Engineer: How can a nanobody grip a helical surface where aromatic and aliphatic side chains lie among charged ones? The target is a PucR family transcriptional regulator from Paenibacillus, possibly a single domain of it.

Target: MRRLWQRFAQEDKSGELQQTLQAYYEENGEQRRIAERLAIHRNTLRYRLQRIHEATGKDPKHFRDLYTLMTARWLSALGDKENGSSV

Starting nanobody: EVQLVESGGGLVQPGGSLRLSCAASGRTSGIRVMGWFRQAPGQEREFVALIIFVNGTIDYSDSAKGRFTISRDNAKNTVYLQMNSLKPEDTGVYFCAAGLFPSINKDYWGQGTQVTVSS

Backbone model:
Amino acid sequence: MRRLWQRFAQEDKSGELQQTLQAYYEENGEQRRIAERLAIHRNTLRYRLQRIHEATGKDPKHFRDLYTLMTARWLSALGDKENGSSV
Amino acid sequence: EVQLVESGGGLVQPGGSLRLSCAASGRTSGIRVMGWFRQAPGQEREFVALIIFVNGTIDYSDSAKGRFTISRDNAKNTVYLQMNSLKPEDTGVYFCAAGLFPSINKDYWGQGTQVTVSS
Repeated sequence: MRRLWQRFAQEDKSGELQQTLQAYYEENGEQRRIAERLAIHRNTLRYRLQRIHEATGKDPKHFRDLYTLMTARWLSALGDKENGSSV
Repeated sequence: EVQLVESGGGLVQPGGSLRLSCAASGRTSGIRVMGWFRQAPGQEREFVALIIFVNGTIDYSDSAKGRFTISRDNAKNTVYLQMNSLKPEDTGVYFCAAGLFPSINKDYWGQGTQVTVSS
């Protein structure tokens, strides 16, 4: 899962894909609500989801893939924090 | 908040087995994933195993595959790590962690339990 998140982060230099992933999770995949929350058109949302899929092989529209991406983010965040706090 | 308590660590000979437990208490309804990590002296903490609660997806590190089994008691927010065929390189402190999506700034860790594999 760390390599999965590395590929995601490599694609997401602006943070837009992370914001999209978070909104997808919190809005339960309701694309109209996600687009409204992010203040973007539905075509921009579709493009961001495609970028996530192409970078990671995971499609947030599929429940299992969404949770895999969220878990990969969680693992990467834990690795970063633990290196700074062990002392 | 959430408290995690590990148990089941100890000293075993190579080839032996241990079963670790991690009990979650407090506001546990939001836990979406739990996992096991380990840290040997002088090394970074490394991933061992995880289980995603909502879909039952399990992932293992390469070193854990085939020897370790993660499981969950669905009636409790408790996960287990069955460790078989233990090797000296498995020695370290084993930590339980919990993730509550989307709470990325709220990661919960247990205190750790020592596992020592030595002849």

Analyst: All structures and outcomes here are computed rather than measured, with each mutation's effect inferred from a predicted interface. Numbering is sequential along each chain. Each variant is compared with the incumbent, the best design so far.

Engineer: What do Leu50→Pro, Ile52→Leu and Thr57→Leu do in the binder's CDR2?

Analyst: The variant ranks worse. Leu50 originally lies against target Met1, Thr71 and Leu75, and Ile52 against Tyr67 and Thr71, but now no reliable pose emerges. Proline may distort the supporting strand.

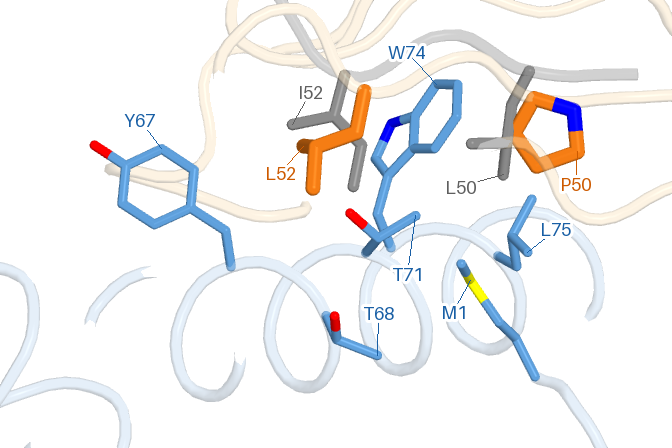
Leu50→Pro and Ile52→Leu near target Met1, Tyr67, Thr71 and Leu75, with old side chains gray, new ones orange and target residues blue. In every panel, a dashed line is a polar contact in that particular model; the text goes by what most predictions agree on, which may be fewer bonds.

Engineer: What about Arg32→Tyr and Gly35→Arg in CDR1, with Ala98→Pro in CDR3?

Analyst: That ranks worse, and its docking is uncertain. The incumbent's Arg32 hydrogen-bonds to target Tyr25, while Gly35 and Ala98 graze target Trp74. Bulky arginine or rigid proline may fit poorly beside that ring.

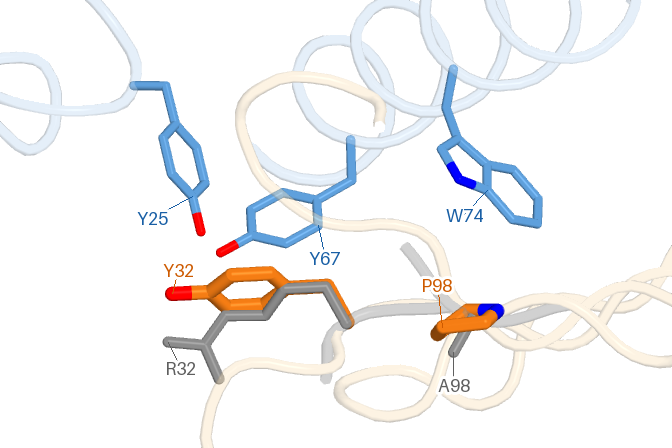
Arg32→Tyr and Ala98→Pro overlaid on the earlier pose, near target Tyr25, Tyr67 and Trp74.

Engineer: And Gly35→Ser with Gly99→Asp in CDR3?

Analyst: The pair ranks worse. Both glycines skim target Trp74, and their replacements cannot be placed reliably. Burying polar groups there may cost hydration without supplying partners.

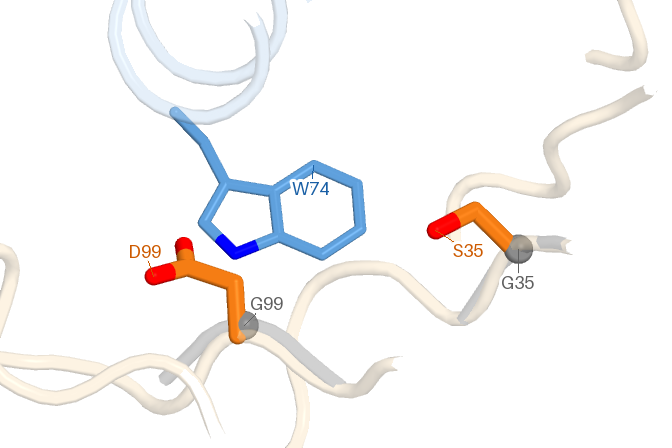
Gly99→Asp and Gly35→Ser beside target Trp74.

Engineer: How do Phe101→Arg and Ile104→His fare in CDR3?

Analyst: They rank worse, leaving the pose unresolved. In the incumbent, Phe101 touches target Tyr25, Tyr67, Met70, Thr71 and Trp74, while Ile104 meets target Arg73. A charge probably suits the phenylalanine's largely nonpolar surroundings poorly.

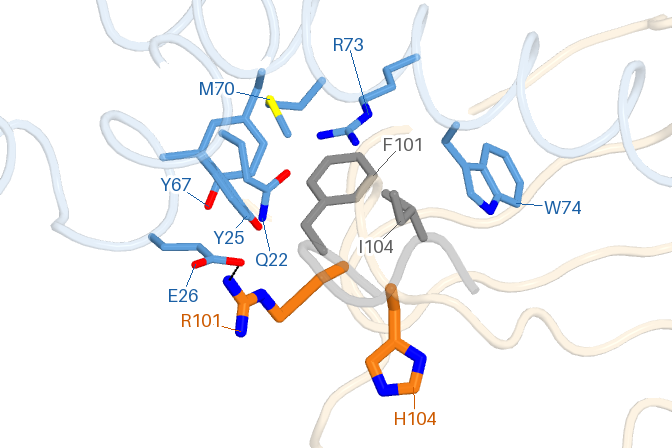
Phe101→Arg and Ile104→His among target Tyr25, Tyr67, Met70, Arg73 and Trp74.

Engineer: Take Met34→Ile in CDR1 with Gly99→Leu.

Analyst: This ranks better and becomes the incumbent. Leu99 rests against target Trp74, which glycine only brushes, plausibly filling a hydrophobic gap. Residue 34 has no steady contact either way, though it could help indirectly. Binder Val33 gains target Thr71 as Phe101 loses it.

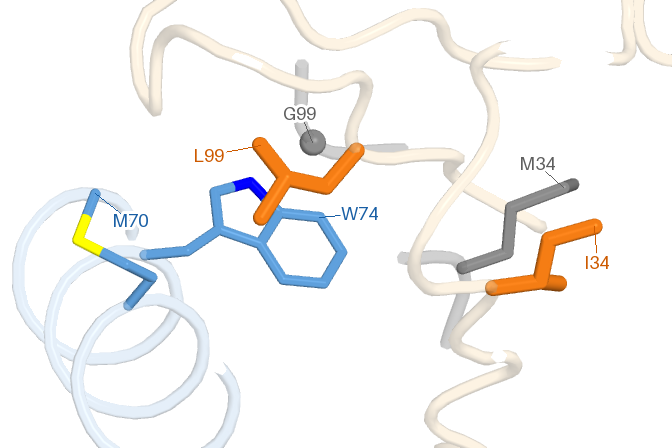
Gly99→Leu and Met34→Ile with target Met70 and Trp74.

Engineer: What follows from Leu50→Ile plus Ser103→Trp in CDR3?

Analyst: A worse ranking. Ile50 keeps target Thr71 and Leu75 but trades Met1 for Trp74. Trp103 only grazes target Glu26, where serine also skims Gln22 and Tyr25, so the added bulk seems to buy little.

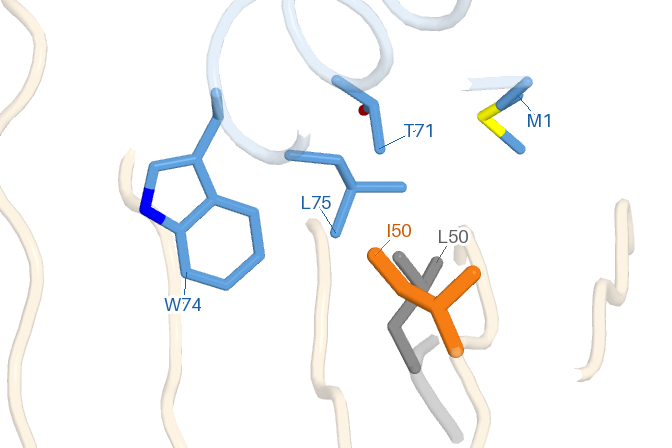
Leu50→Ile among target Met1, Thr71, Trp74 and Leu75.

Engineer: And Leu50→Met with Phe101→Pro?

Analyst: These rank far worse, with no dependable complex. The incumbent's Leu50 touches target Met1, Thr71 and Leu75, and its Phe101 touches Tyr25. Proline may bend CDR3 unfavorably, but methionine's share cannot be separated.

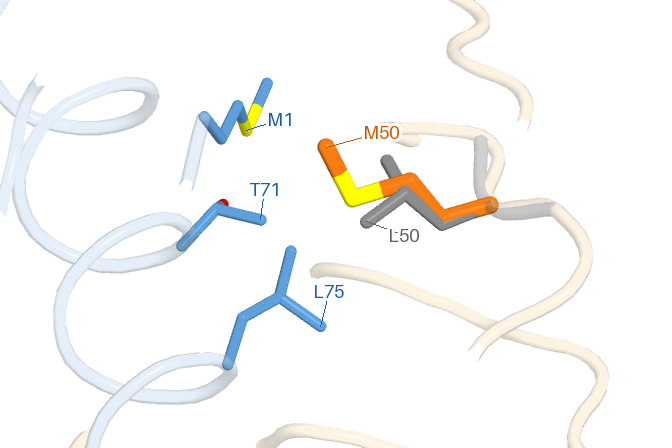
Leu50→Met overlaid on the earlier pose, near target Met1, Thr71 and Leu75.

Engineer: How about Arg32→Leu, with Phe101→Val and Asp107→Thr in CDR3?

Analyst: The trio ranks better and carries forward. Leu32 stays against target Tyr67 without arginine's hydrogen bond, and Val101 retains target Tyr25. Thr107 gives up a salt bridge to target Lys81, keeps the Trp74 hydrogen bond and adds Leu78. Its hydroxyl and methyl may suit that mixed patch. Binder Asn105 also gains a hydrogen bond to target Arg73.

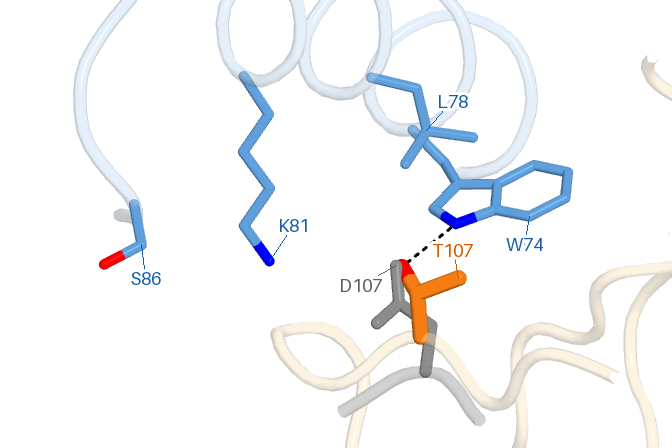
Asp107→Thr near target Trp74, Leu78 and Lys81.

Engineer: What of Leu50→Asn, with Leu100→Tyr and Thr107→Ile in CDR3?

Analyst: It ranks worse, and the pose shifts. Asn50 trades target Met1 and Thr71 for Trp74. Ile107 touches target Arg73 and Trp74 but loses Leu78 and the hydrogen bond, a plausible cost of removing the hydroxyl. Neither residue at 100 makes steady contact.

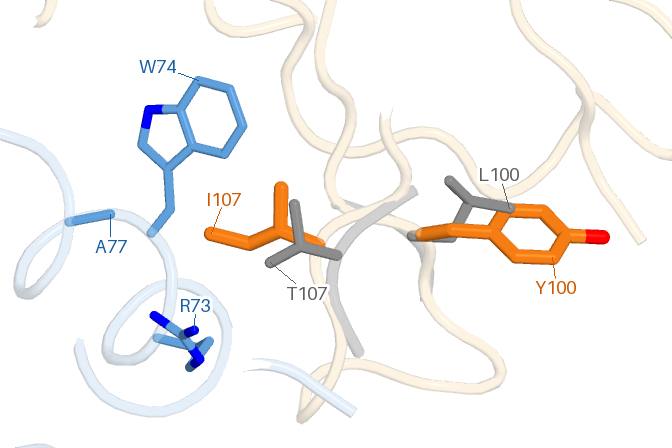
Thr107→Ile and Leu100→Tyr with target Arg73, Trp74 and Ala77, the old binder overlaid on the new pose.

Engineer: Consider Val54→Ala in CDR2, Ile104→Gln and Thr107→Ser.

Analyst: Together they rank worse. Ala54 loses target Phe63, Gln104 moves from target Tyr25 to Gln22, and Ser107 loses target Leu78 and the Trp74 hydrogen bond. Each sheds nonpolar surface, which may loosen the fit.

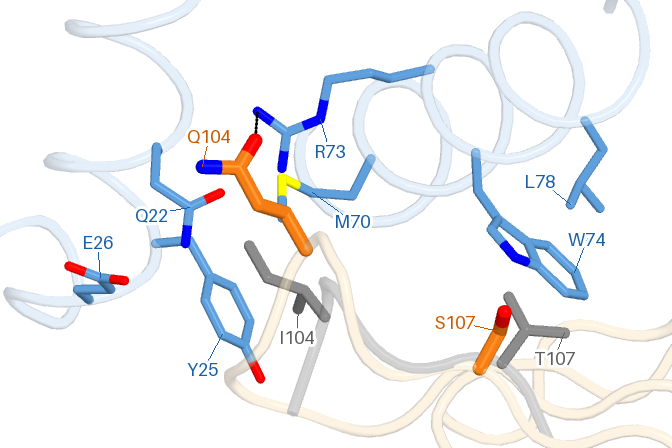
Ile104→Gln and Thr107→Ser with target Gln22, Tyr25, Trp74 and Leu78.

Engineer: And Ala98→Asn, Leu100→Ala and Thr107→Phe?

Analyst: That variant ranks far worse and lacks a trustworthy pose. Phenylalanine cannot reproduce Thr107's hydrogen bond to target Trp74, and asparagine may crowd the ring that Ala98 just reaches.

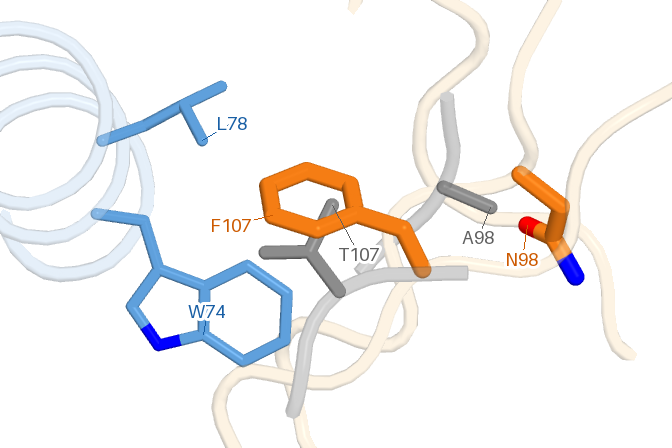
Thr107→Phe and Ala98→Asn near target Trp74 and Leu78.

Engineer: What about Asp59→Lys in CDR2, with Ala97→Gly and Leu99→Lys in CDR3?

Analyst: The ranking is far worse, the placement uncertain. In the incumbent, Asp59 meets target Met1, while Ala97 and Leu99 cover target Trp74. Removing a methyl and adding charge probably spoils that cover.

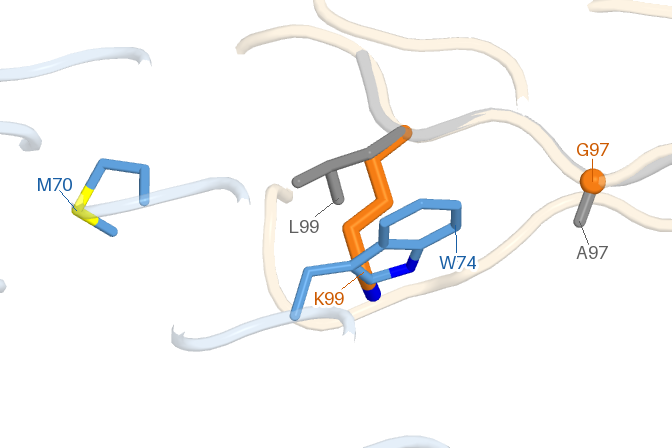
Leu99→Lys and Ala97→Gly overlaid on the earlier pose, near target Met70 and Trp74.

Engineer: How do Leu32→Glu and Leu99→Val compare?

Analyst: They rank worse. Glu32 keeps target Tyr67 and adds a hydrogen bond to Tyr25, and Val99 still touches target Trp74. However, binder Ile104 and Asn105 lose target Tyr25 and Arg73 respectively, which may outweigh the gains.

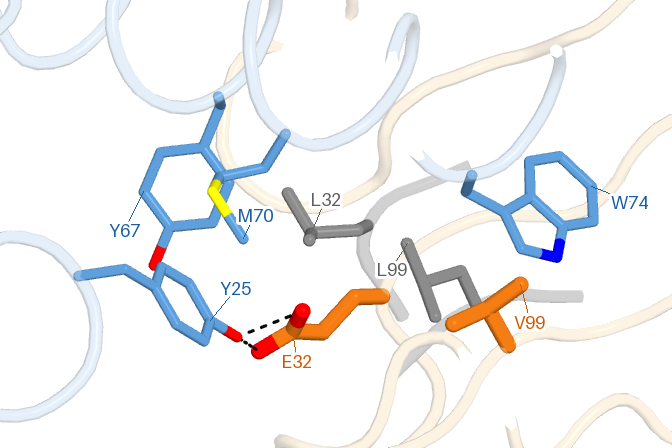
Leu32→Glu and Leu99→Val with target Tyr25, Tyr67 and Trp74.

Engineer: Take Gly56→Asp and Thr57→Glu in CDR2, with Pro102→Asp in CDR3.

Analyst: This ranks better, and all three mutations stay. Thr57 only brushes target Met1, whereas the longer Glu57 hydrogen-bonds to target Thr68, a possible source of the gain. Neither aspartate has a steady partner. Binder Val101 swaps packing against target Tyr25 for a backbone hydrogen bond to it.

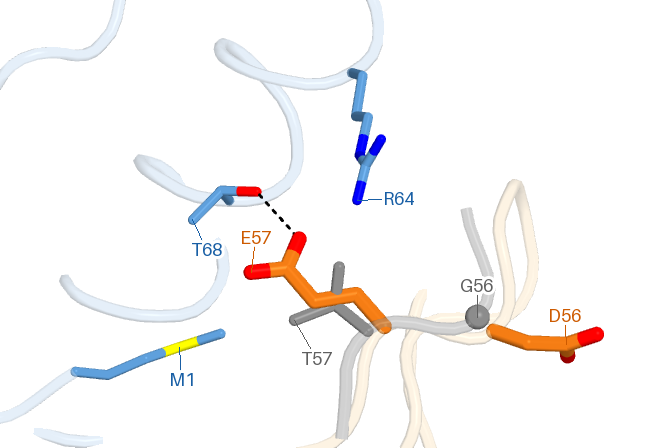
Thr57→Glu and Gly56→Asp near target Met1, Arg64 and Thr68.

Engineer: And Leu50→Gly with Asp59→Asn?

Analyst: The pair ranks far worse, without a credible docking. The incumbent's Leu50 contacts target Met1 and Thr71, and its Asp59 hydrogen-bonds to the Met1 backbone. Glycine may leave a cavity, and asparagine may weaken that bond.

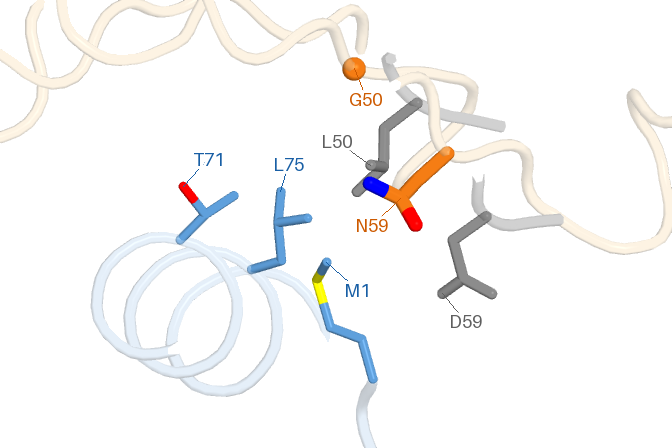
Asp59→Asn and Leu50→Gly near target Met1, Thr71 and Leu75.

Engineer: What happens with Asp59→Ser, Leu99→Phe and Thr107→Asp?

Analyst: They rank far worse, and the new contacts are unclear. The replaced residues engage target Met1, Trp74 and Leu78. Earlier incumbents dock with Asp107, so shortening residue 59 or enlarging 99 may matter more.

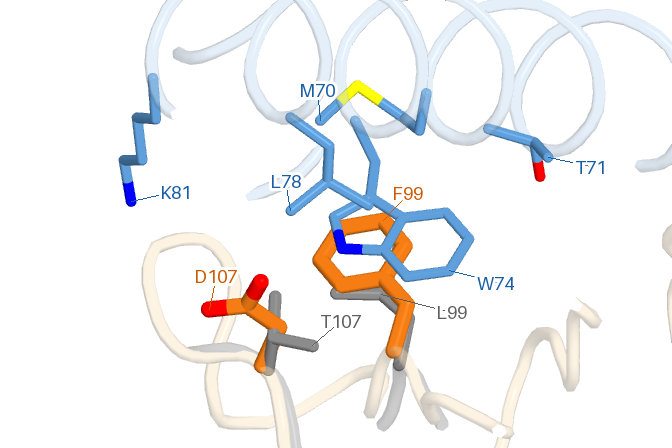
Thr107→Asp and Leu99→Phe with target Met70, Trp74, Leu78 and Lys81.

Engineer: How about Ser29→Phe in CDR1 and Asn55→Asp in CDR2?

Analyst: The variant ranks better and takes over. Residue 29 has no steady contact before or after. Asp55 lies against target Arg64 as asparagine does, perhaps adding electrostatic attraction, although no salt bridge appears. Binder Glu57 also gains packing against target Thr68.

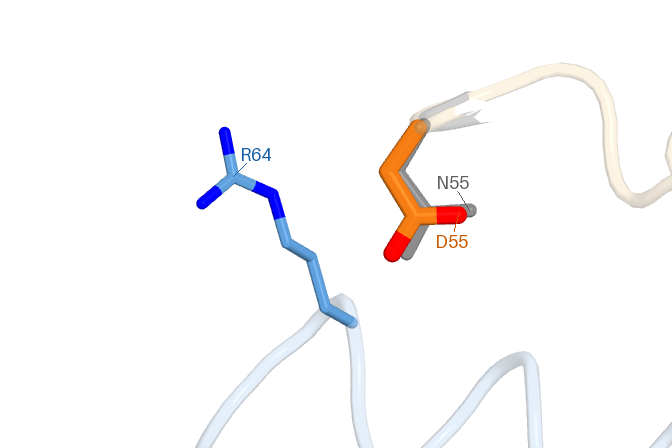
Asn55→Asp beside target Arg64.

Engineer: Which design is best overall?

Analyst: That incumbent, which ranks far better than the start and has a confident predicted interface. It carries Ser29→Phe, Arg32→Leu, Met34→Ile, Asn55→Asp, Gly56→Asp, Thr57→Glu, Gly99→Leu, Phe101→Val, Pro102→Asp and Asp107→Thr.

Final sequence: EVQLVESGGGLVQPGGSLRLSCAASGRTFGILVIGWFRQAPGQEREFVALIIFVDDEIDYSDSAKGRFTISRDNAKNTVYLQMNSLKPEDTGVYFCAALLVDSINKTYWGQGTQVTVSS

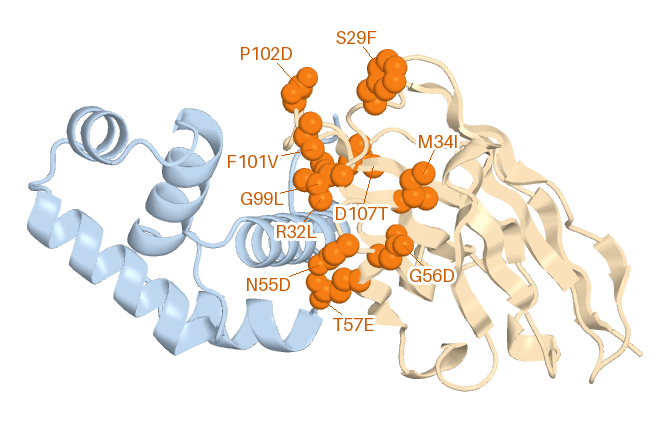
The final complex, target pale blue and binder pale orange, with side chains that differ from the start as orange spheres.

Engineer: What does this target want from a binder?

Analyst: The predictions favor a fitted nonpolar center with polar partners around it, though no mutation is tested alone. Binder Phe37, Ala97 and Leu99 cover target Trp74, while Thr107 hydrogen-bonds to it and reaches target Leu78. Binder Leu50 spans target Met1 and Thr71, and aliphatic side chains at 32, 54, 101 and 104 meet the aromatic patch of target Tyr25, Phe63 and Tyr67. Acids are favored at binder 55, 57 and 59, facing target Arg64, Thr68 and Met1.

The predictions disfavor combinations that replace Leu50 or Asp59, put charge at 99, exchange Thr107 for a purely hydrophobic residue, or introduce proline at 50, 98 or 101.